A minibinder against an anti-sigma factor antagonist

The target is an anti-sigma factor antagonist from Actinomycetes, or possibly one domain of it: MQHDNGLTVSLQPHTSGPHLLVVAGDLDHHTTPRLRAALEEVKFGPDADLVIDLSGLTFCDSTGIATLVAAHQRAADAGAALFLAGLDADIARVFQIMGLDQLLSFYDSPEEAVRALSE

The starting design is a 91-residue minibinder: SLPGVDLVRIVIEAIGRAFDYIENEADPDAGRDPRWREHLRRFREAIAADERVEAEGPIGEAERLEPIALELAEVLRFLVYRLLRLGRAAQ

Structure prediction before any mutation:
């Protein structure tokens, strides 16, 4: 078992509809650069939305929150939506207490987020 | 684009909500903890520093915001850990 404080970030193969980015592990100041790099590969636009699957997220600190908010702002600036999906209940409660659910769009699952963008 | 300024204010607002929730709902005795009082003091100082950056205008703004953002990150880290612990204890 290697020593990990790690984050896995995977931009899924894309055919049509929104991009899908799968994130798992701890999102903090050590791992945030990996997420930022993946987000830079996404070309936002009016027809290029993003769903971030956070179902594997185990921890998120202020640098992680800032990165997600910055990505949301970048998408909005380009006329795109950015939806967050699958957040663990404990972490979702922390986000709710902090009022982040008023700034960011959360869905129970990636499938629901994708469906919402198809409407 | 003004991402640094927007991000700092968003984090300040999130921290404020977390302090309020813990103090008013989850743990009314939080104020007896010296670590709580220290982090609240640091938070208030970071807010004041951010207000000075805004008042001083845009020259050197990114360099002046960086230490504020780092301070806020440490305060928020303290609060996130505490909120997760309180949530687990409530179950």
């Amino acid at each position: 078992m290697q020593h990990d404080n790690g984050l896995t970030v995977s931009l899924q193969p894309h055919t049509s509809g929104p991009h899908l980015l799968v994130v798992a592990g701890d999102l903090d100041h050590h791992t945030t650069p990996r997420l930022r790099a993946a987000l830079e590969e996404v070309k936002f636009g009016p027809d290029a939305d993003l769903v971030i699957d956070l179902s594997g997220l185990t921890f998120c600190d202020s640098t992680g929150i800032a990165t997600l908010v910055a990505a949301h702002q970048r998408a909005a600036d380009a006329g795109a939506a950015l939806f967050l999906a699958g957040l663990d209940a404990d972490i979702a409660r922390v986000f709710q207490i902090m009022g982040l659910d008023q700034l960011l769009s959360f869905y129970d699952s990636p499938e629901e987020a994708v469906r919402a963008l198809s409407e | 684009s003004l991402p640094g300024v927007d991000l700092v204010r968003i984090v300040i607002e999130a921290i404020g909500r977390a302090f309020d929730y813990i103090e008013n709902e989850a743990d009314p005795d939080a104020g007896r903890d010296p670590r709580w009082r220290e982090h609240l003091r640091r938070f208030r100082e970071a807010i004041a520093a951010d207000e000075r950056v805004e008042a001083e205008g845009p020259i050197g703004e990114a360099e002046r915001l960086e230490p504020i953002a780092l301070e806020l990150a440490e305060v928020l880290r303290f609060l996130v850990y505490r909120l997760l612990r309180l949530g687990r204890a409530a179950q």

The site combines hydrophobic side chains from the target's helices, including Ala66, Val69, Val94, Ile97 and Met98, with Phe59 on a loop and polar residues such as Asp61, Ser62 and Asp90. The binder lays its first and third helices against this surface. All the structures are computed rather than measured, as is each swap's effect on binding.

1. Phenylalanine in place of the binder's Leu84 gets a predicted call of far better than the start. From helix 3, leucine touches the target's Phe59, Asp90 and Val94, whereas the ring keeps Val94 and trades the others for Cys60 and Ile91. Binder Ile10 and Val80 also gain contacts, so the larger side chain probably helps seat both helices. This mutant becomes the current lead.

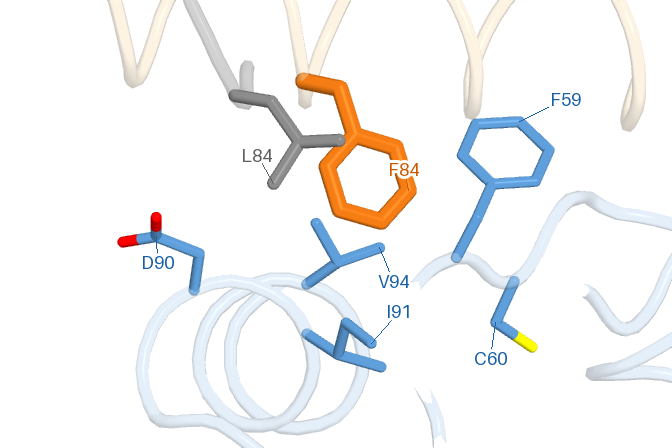
Phenylalanine (orange) in place of the binder's Leu84 (gray), with target residues Phe59, Cys60, Asp90, Ile91 and Val94 in blue. Dashes in these pictures mark polar contacts in a single prediction; a bond that most other predictions lack is treated as absent in the text.

2. Phenylalanine in place of the binder's Ala14 seems, in the model, to hurt binding badly. The alanine, on helix 1, sits against the target's Met98 and Leu100, and the mutant cannot be placed reliably on the target. There is probably room here for a methyl group but not a ring. The current lead keeps alanine.

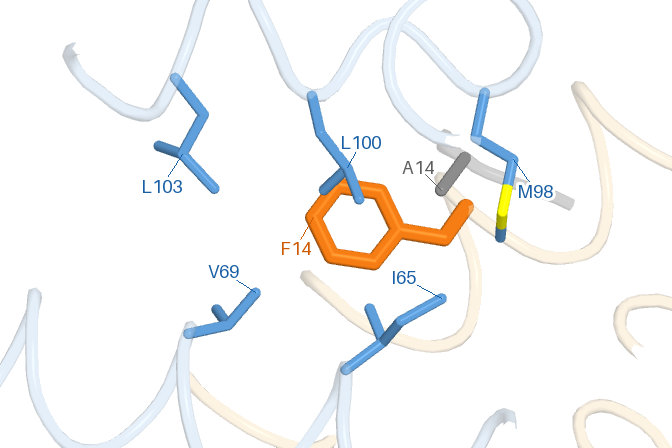
Phenylalanine in place of binder Ala14, with target Ile65, Val69, Met98, Leu100 and Leu103.

3. In silico, glutamate in place of the binder's Tyr21 should lower affinity sharply. This helix 1 tyrosine hydrogen-bonds to the target's Arg93 and leans on its Ile97. Glutamate could in principle pair with the arginine, but no convincing complex forms, suggesting that a charge cannot stand in for the ring. Tyrosine stays.

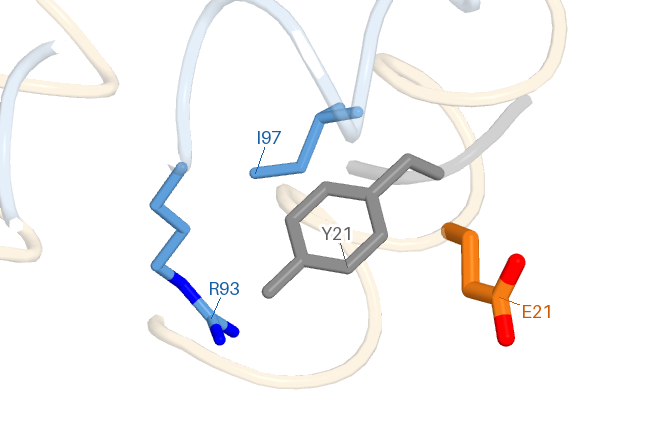
Glutamate in place of binder Tyr21, overlaid on the earlier pose, with target Arg93 and Ile97.

4. For leucine in place of the binder's Ala14, the computed call is far worse. Alanine's fit against target Met98 and Leu100 again gives way to an uncertain placement. Leucine is more flexible than phenylalanine and suits such greasy neighbours chemically, so bulk is the likely problem. The swap is dropped.

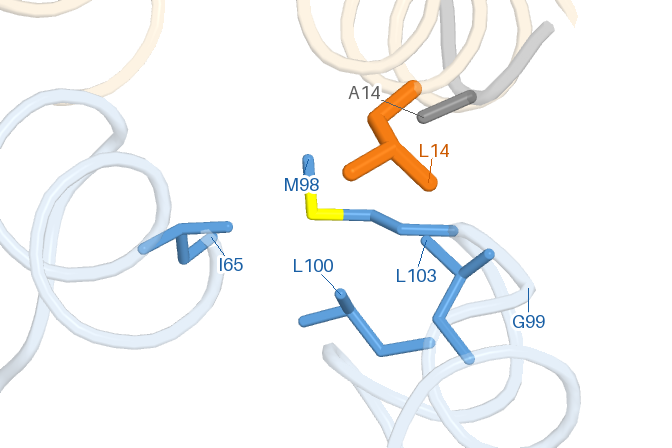
Leucine in place of binder Ala14, with target Ile65, Met98, Gly99, Leu100 and Leu103.

5. Leucine in place of the binder's Tyr21 looks very damaging to predicted binding. It could offer target Ile97 a hydrophobic surface, but it is shorter and cannot hydrogen-bond to target Arg93, and the model finds no dependable arrangement. Taken with the glutamate result, this suggests that tyrosine's ring and polar tip work together. The current lead stands.

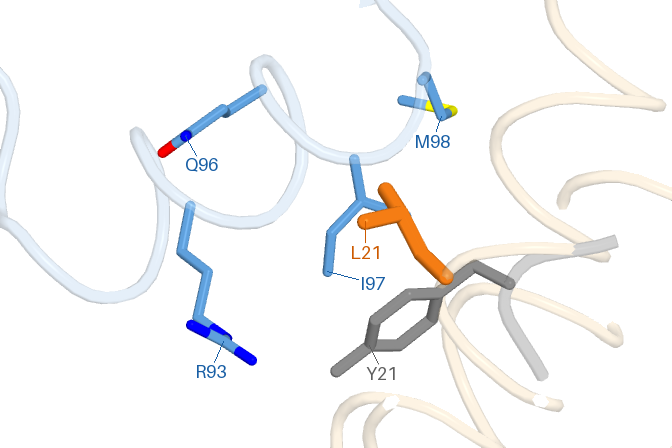
Leucine in place of binder Tyr21, overlaid on the earlier pose, with target Arg93, Gln96, Ile97 and Met98.

6. By calculation, glycine in place of the binder's Ala14 together with phenylalanine in place of its Arg17 should greatly lower affinity. In the current lead both residues touch target Met98, with the alanine also meeting Leu100 and the arginine Gly99. The mutant has no trustworthy docking. Glycine may loosen helix 1, or the ring may fit poorly, but the effects cannot be separated and neither swap is kept.

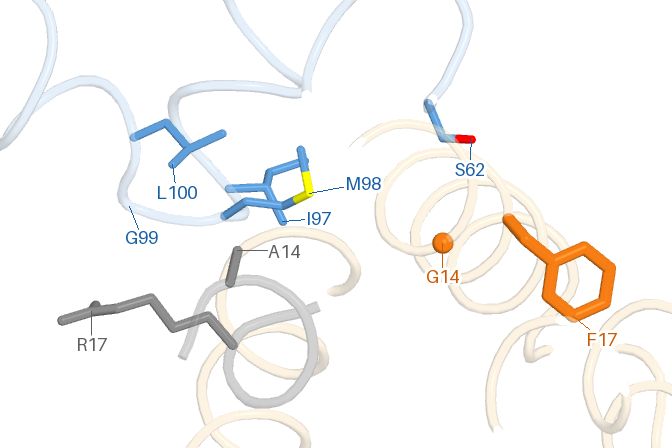
Glycine and phenylalanine in place of binder Ala14 and Arg17, overlaid on the earlier pose, with target Ser62, Ile97, Met98, Gly99 and Leu100.

7. Threonine in place of the binder's Leu76 earns a predicted call of better. This helix 3 leucine simply rests on target Ser62, while threonine hydrogen-bonds to it and also touches Asp61. The binder shifts: its Arg17 now hydrogen-bonds to the backbone of target Met98, and its Val11 and Leu65 reach target Ala66, though its Ile10 and Val80 give up some contacts. A small polar residue plausibly suits this polar spot, and the mutant becomes the current lead.

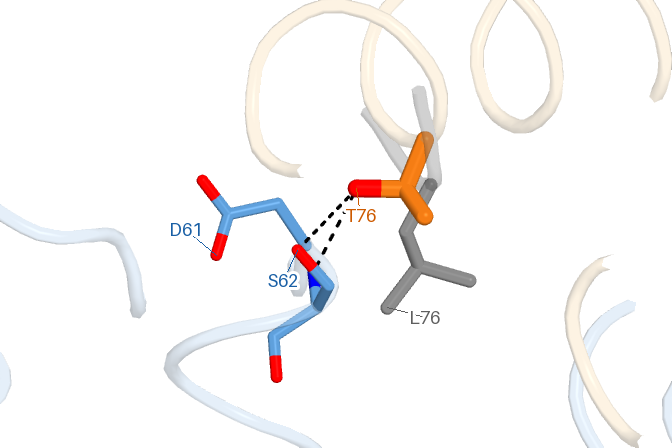
Threonine in place of binder Leu76, with the old binder overlaid on the new pose beside target Asp61 and Ser62.

8. Isoleucine in place of the binder's Leu7 seems binding-neutral in the model. Either isomer, early in helix 1, covers the target's Val69, Ala70 and Gln73. The hydrogen bond from binder Thr76 to target Ser62 disappears at no evident cost, so that bond may not be the whole reason threonine helps. Leucine is retained.

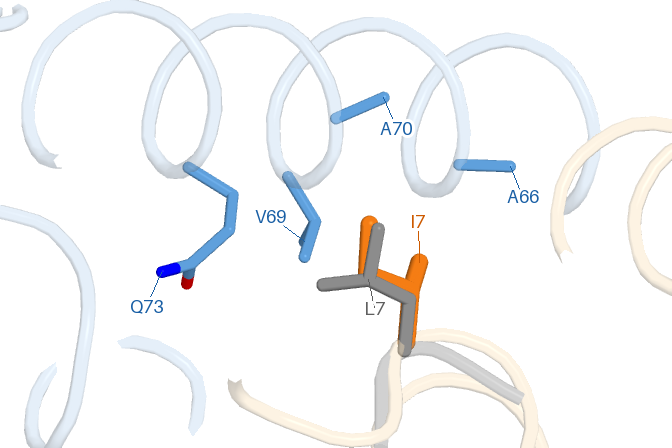
Isoleucine in place of binder Leu7, with target Ala66, Val69, Ala70 and Gln73.

9. In silico, asparagine in place of the binder's Phe84 should lower affinity. In the current lead the ring lies against target Asp90, Ile91 and Val94, whereas asparagine only grazes Asp90 and Val94. Binder Ala14, Leu65 and Ala69 lose contacts too. As in the comparison with leucine, a large hydrophobic surface appears to matter, and phenylalanine stays.

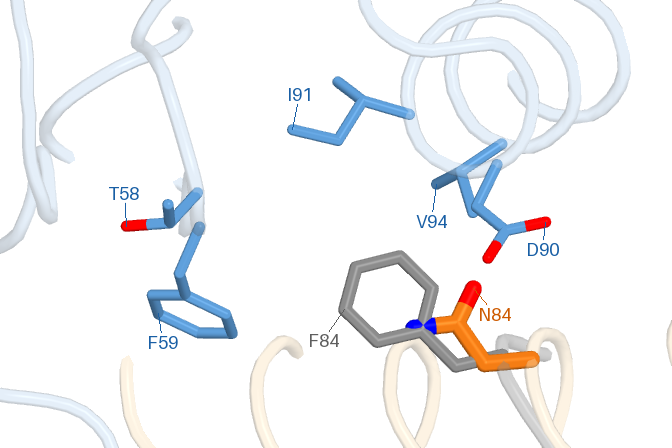
Asparagine in place of binder Phe84, with target Thr58, Phe59, Asp90, Ile91 and Val94.

10. With valine in place of the binder's Ala69 and isoleucine in place of its Arg77, the computed call is far worse. The alanine touches target Thr63 and makes a backbone hydrogen bond to Ser62, and the arginine lies on target Phe59. The mutant's position is too uncertain to read contacts from. Beta-branched residues may strain helix 3 or crowd the interface, but either swap could be responsible, and both are dropped.

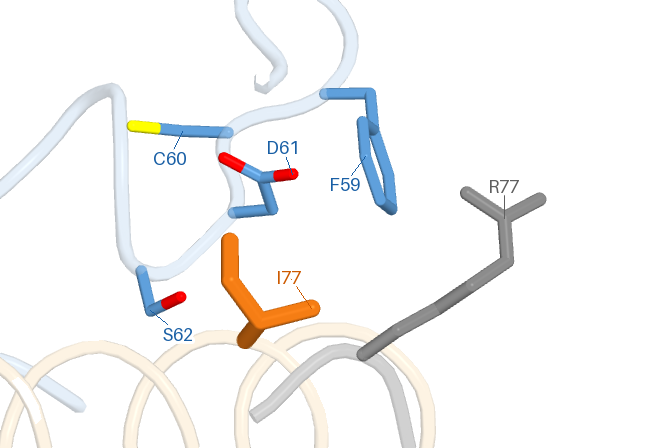
Isoleucine in place of binder Arg77, with target Phe59, Cys60, Asp61 and Ser62.

11. Threonine in place of the binder's Pro3, with histidine in place of its Asp50, seems to help predicted binding. Position 3 is in a loop and position 50 in helix 2, and neither holds a lasting contact with the target before or after. Elsewhere, binder Leu2 gains target Gln73 and binder Val11 gains target Ser62, while binder Ile10, Ala14 and Leu65 lose contacts. These changes do not clearly explain the gain, and neither swap can be credited alone. Both pass into the current lead.

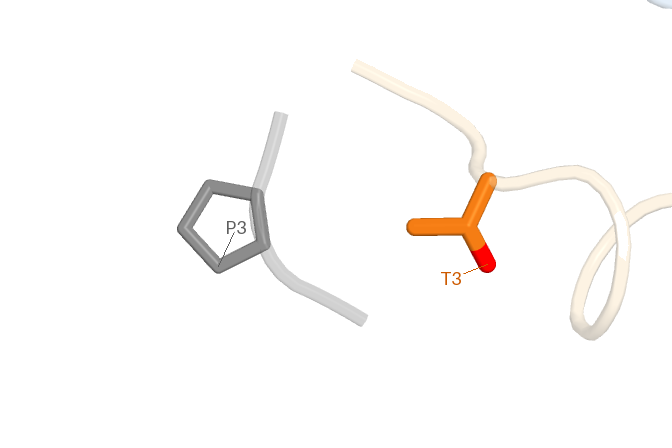
Threonine in place of binder Pro3, with the old binder overlaid on the new pose and no target residue near enough to draw.

12. By calculation, isoleucine in place of the binder's Leu70 should leave affinity about the same. Both side chains reach from helix 3 to His29 on a target loop, a contact apparently indifferent to where the chain branches. The current lead keeps leucine.

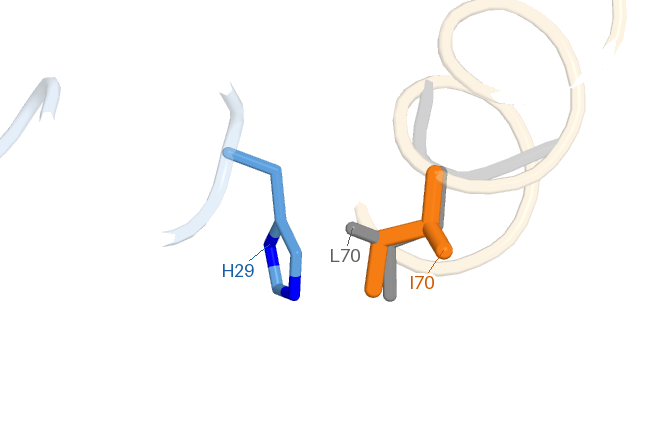
Isoleucine in place of binder Leu70, with target His29.

13. For leucine in place of the binder's Tyr81, the predicted call is no real difference. Either residue, on helix 3, rests against target Phe59. Ordinary hydrophobic contact seems sufficient here, in contrast to the same swap at binder position 21. The change is not carried forward.

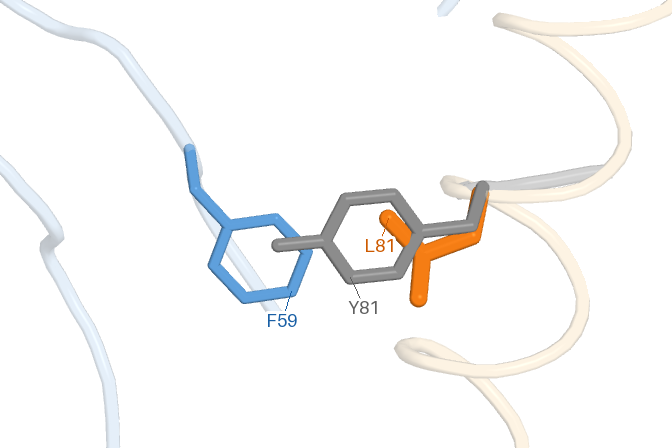
Leucine in place of binder Tyr81, with target Phe59.

14. Lysines in place of the binder's Leu7 and Arg77 appear to hurt modelled binding severely. In the current lead, the leucine covers target Val69 and Ala70, while the arginine forms a salt bridge with target Asp28 and lies on Phe59. No credible complex emerges for the mutant. A charge on the hydrophobic patch could be costly, as could losing arginine's flat guanidinium group, but the pair cannot tell us which. Neither is kept.

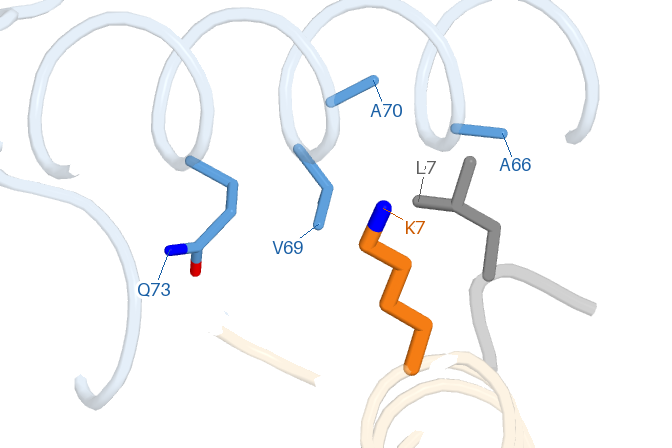
Lysine in place of binder Leu7, with target Ala66, Val69, Ala70 and Gln73.

15. In silico, tyrosine in place of the binder's Thr76 should lower affinity a great deal. The ring leaves target Asp61 and Ser62 for Ile65 and Met98, hydrogen-bonding to the latter's backbone. Meanwhile the binder loses Val11's contact with target Ala66, Leu72's backbone hydrogen bond to target Ser62, and Arg77's salt bridge with target Asp28. The bulky ring probably makes its own contacts at the expense of the wider fit, and threonine stays.

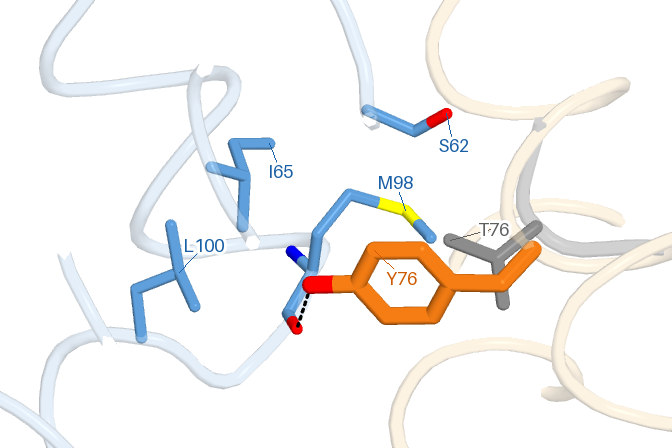
Tyrosine in place of binder Thr76, with the old binder overlaid on the new pose beside target Ser62, Ile65, Met98 and Leu100.

16. Tryptophan in place of the binder's Leu83 draws a computed call of worse. Both residues, on helix 3, touch target Val94 and Ile97, but a backbone hydrogen bond to target Arg93 gives way to simple packing. Next door, binder Phe84 loses target Ile91, which suggests that the indole disturbs its neighbour's seating. Leucine is retained.

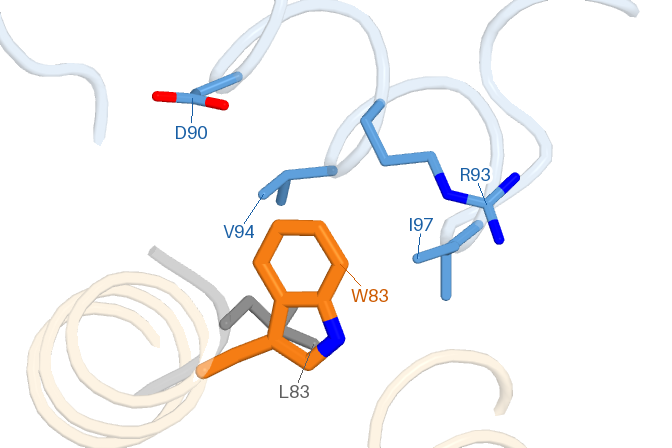
Tryptophan in place of binder Leu83, with target Asp90, Arg93, Val94 and Ile97.

The best design overall is mutant 11, which carries Thr3, His50, Thr76 and Phe84 and is predicted to bind far better than the start, with a confidently modelled interface: SLTGVDLVRIVIEAIGRAFDYIENEADPDAGRDPRWREHLRRFREAIAAHERVEAEGPIGEAERLEPIALELAEVTRFLVYRLFRLGRAAQ

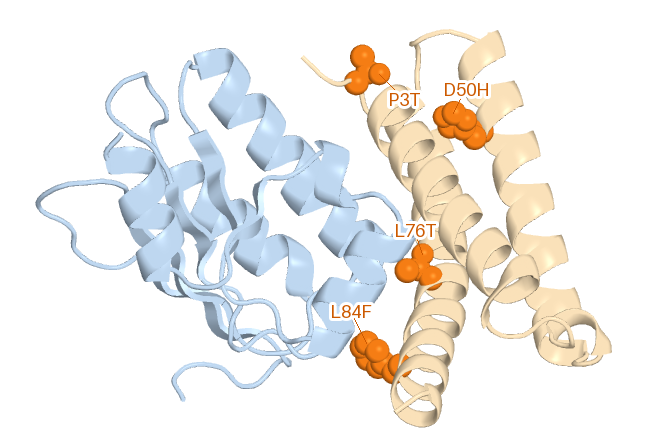
The whole final complex, with the target pale blue, the binder pale orange, and side chains that differ from the start as orange spheres.

On binder helix 3, the predictions favor a large hydrophobic ring at position 84, against target Ile91 and Val94, and a small polar residue at 76, beside target Asp61 and Ser62. They prefer leucine to tryptophan at 83, while 70 and 81 each accept the other hydrophobic residue tried. On binder helix 1, they favor alanine at 14 against target Met98, tyrosine at 21 against target Arg93 and Ile97, and leucine or isoleucine at 7 over target Val69 and Ala70.

The binder's Arg17 and Arg77 make modelled polar links to the target's Met98 backbone and Asp28, respectively, and look worth keeping, though each is only ever swapped alongside another residue. What the predictions argue against is bulk at binder positions 14, 76 and 83, a small polar residue at 84, and giving up the tyrosine at 21 for a side chain that offers only charge or only grease.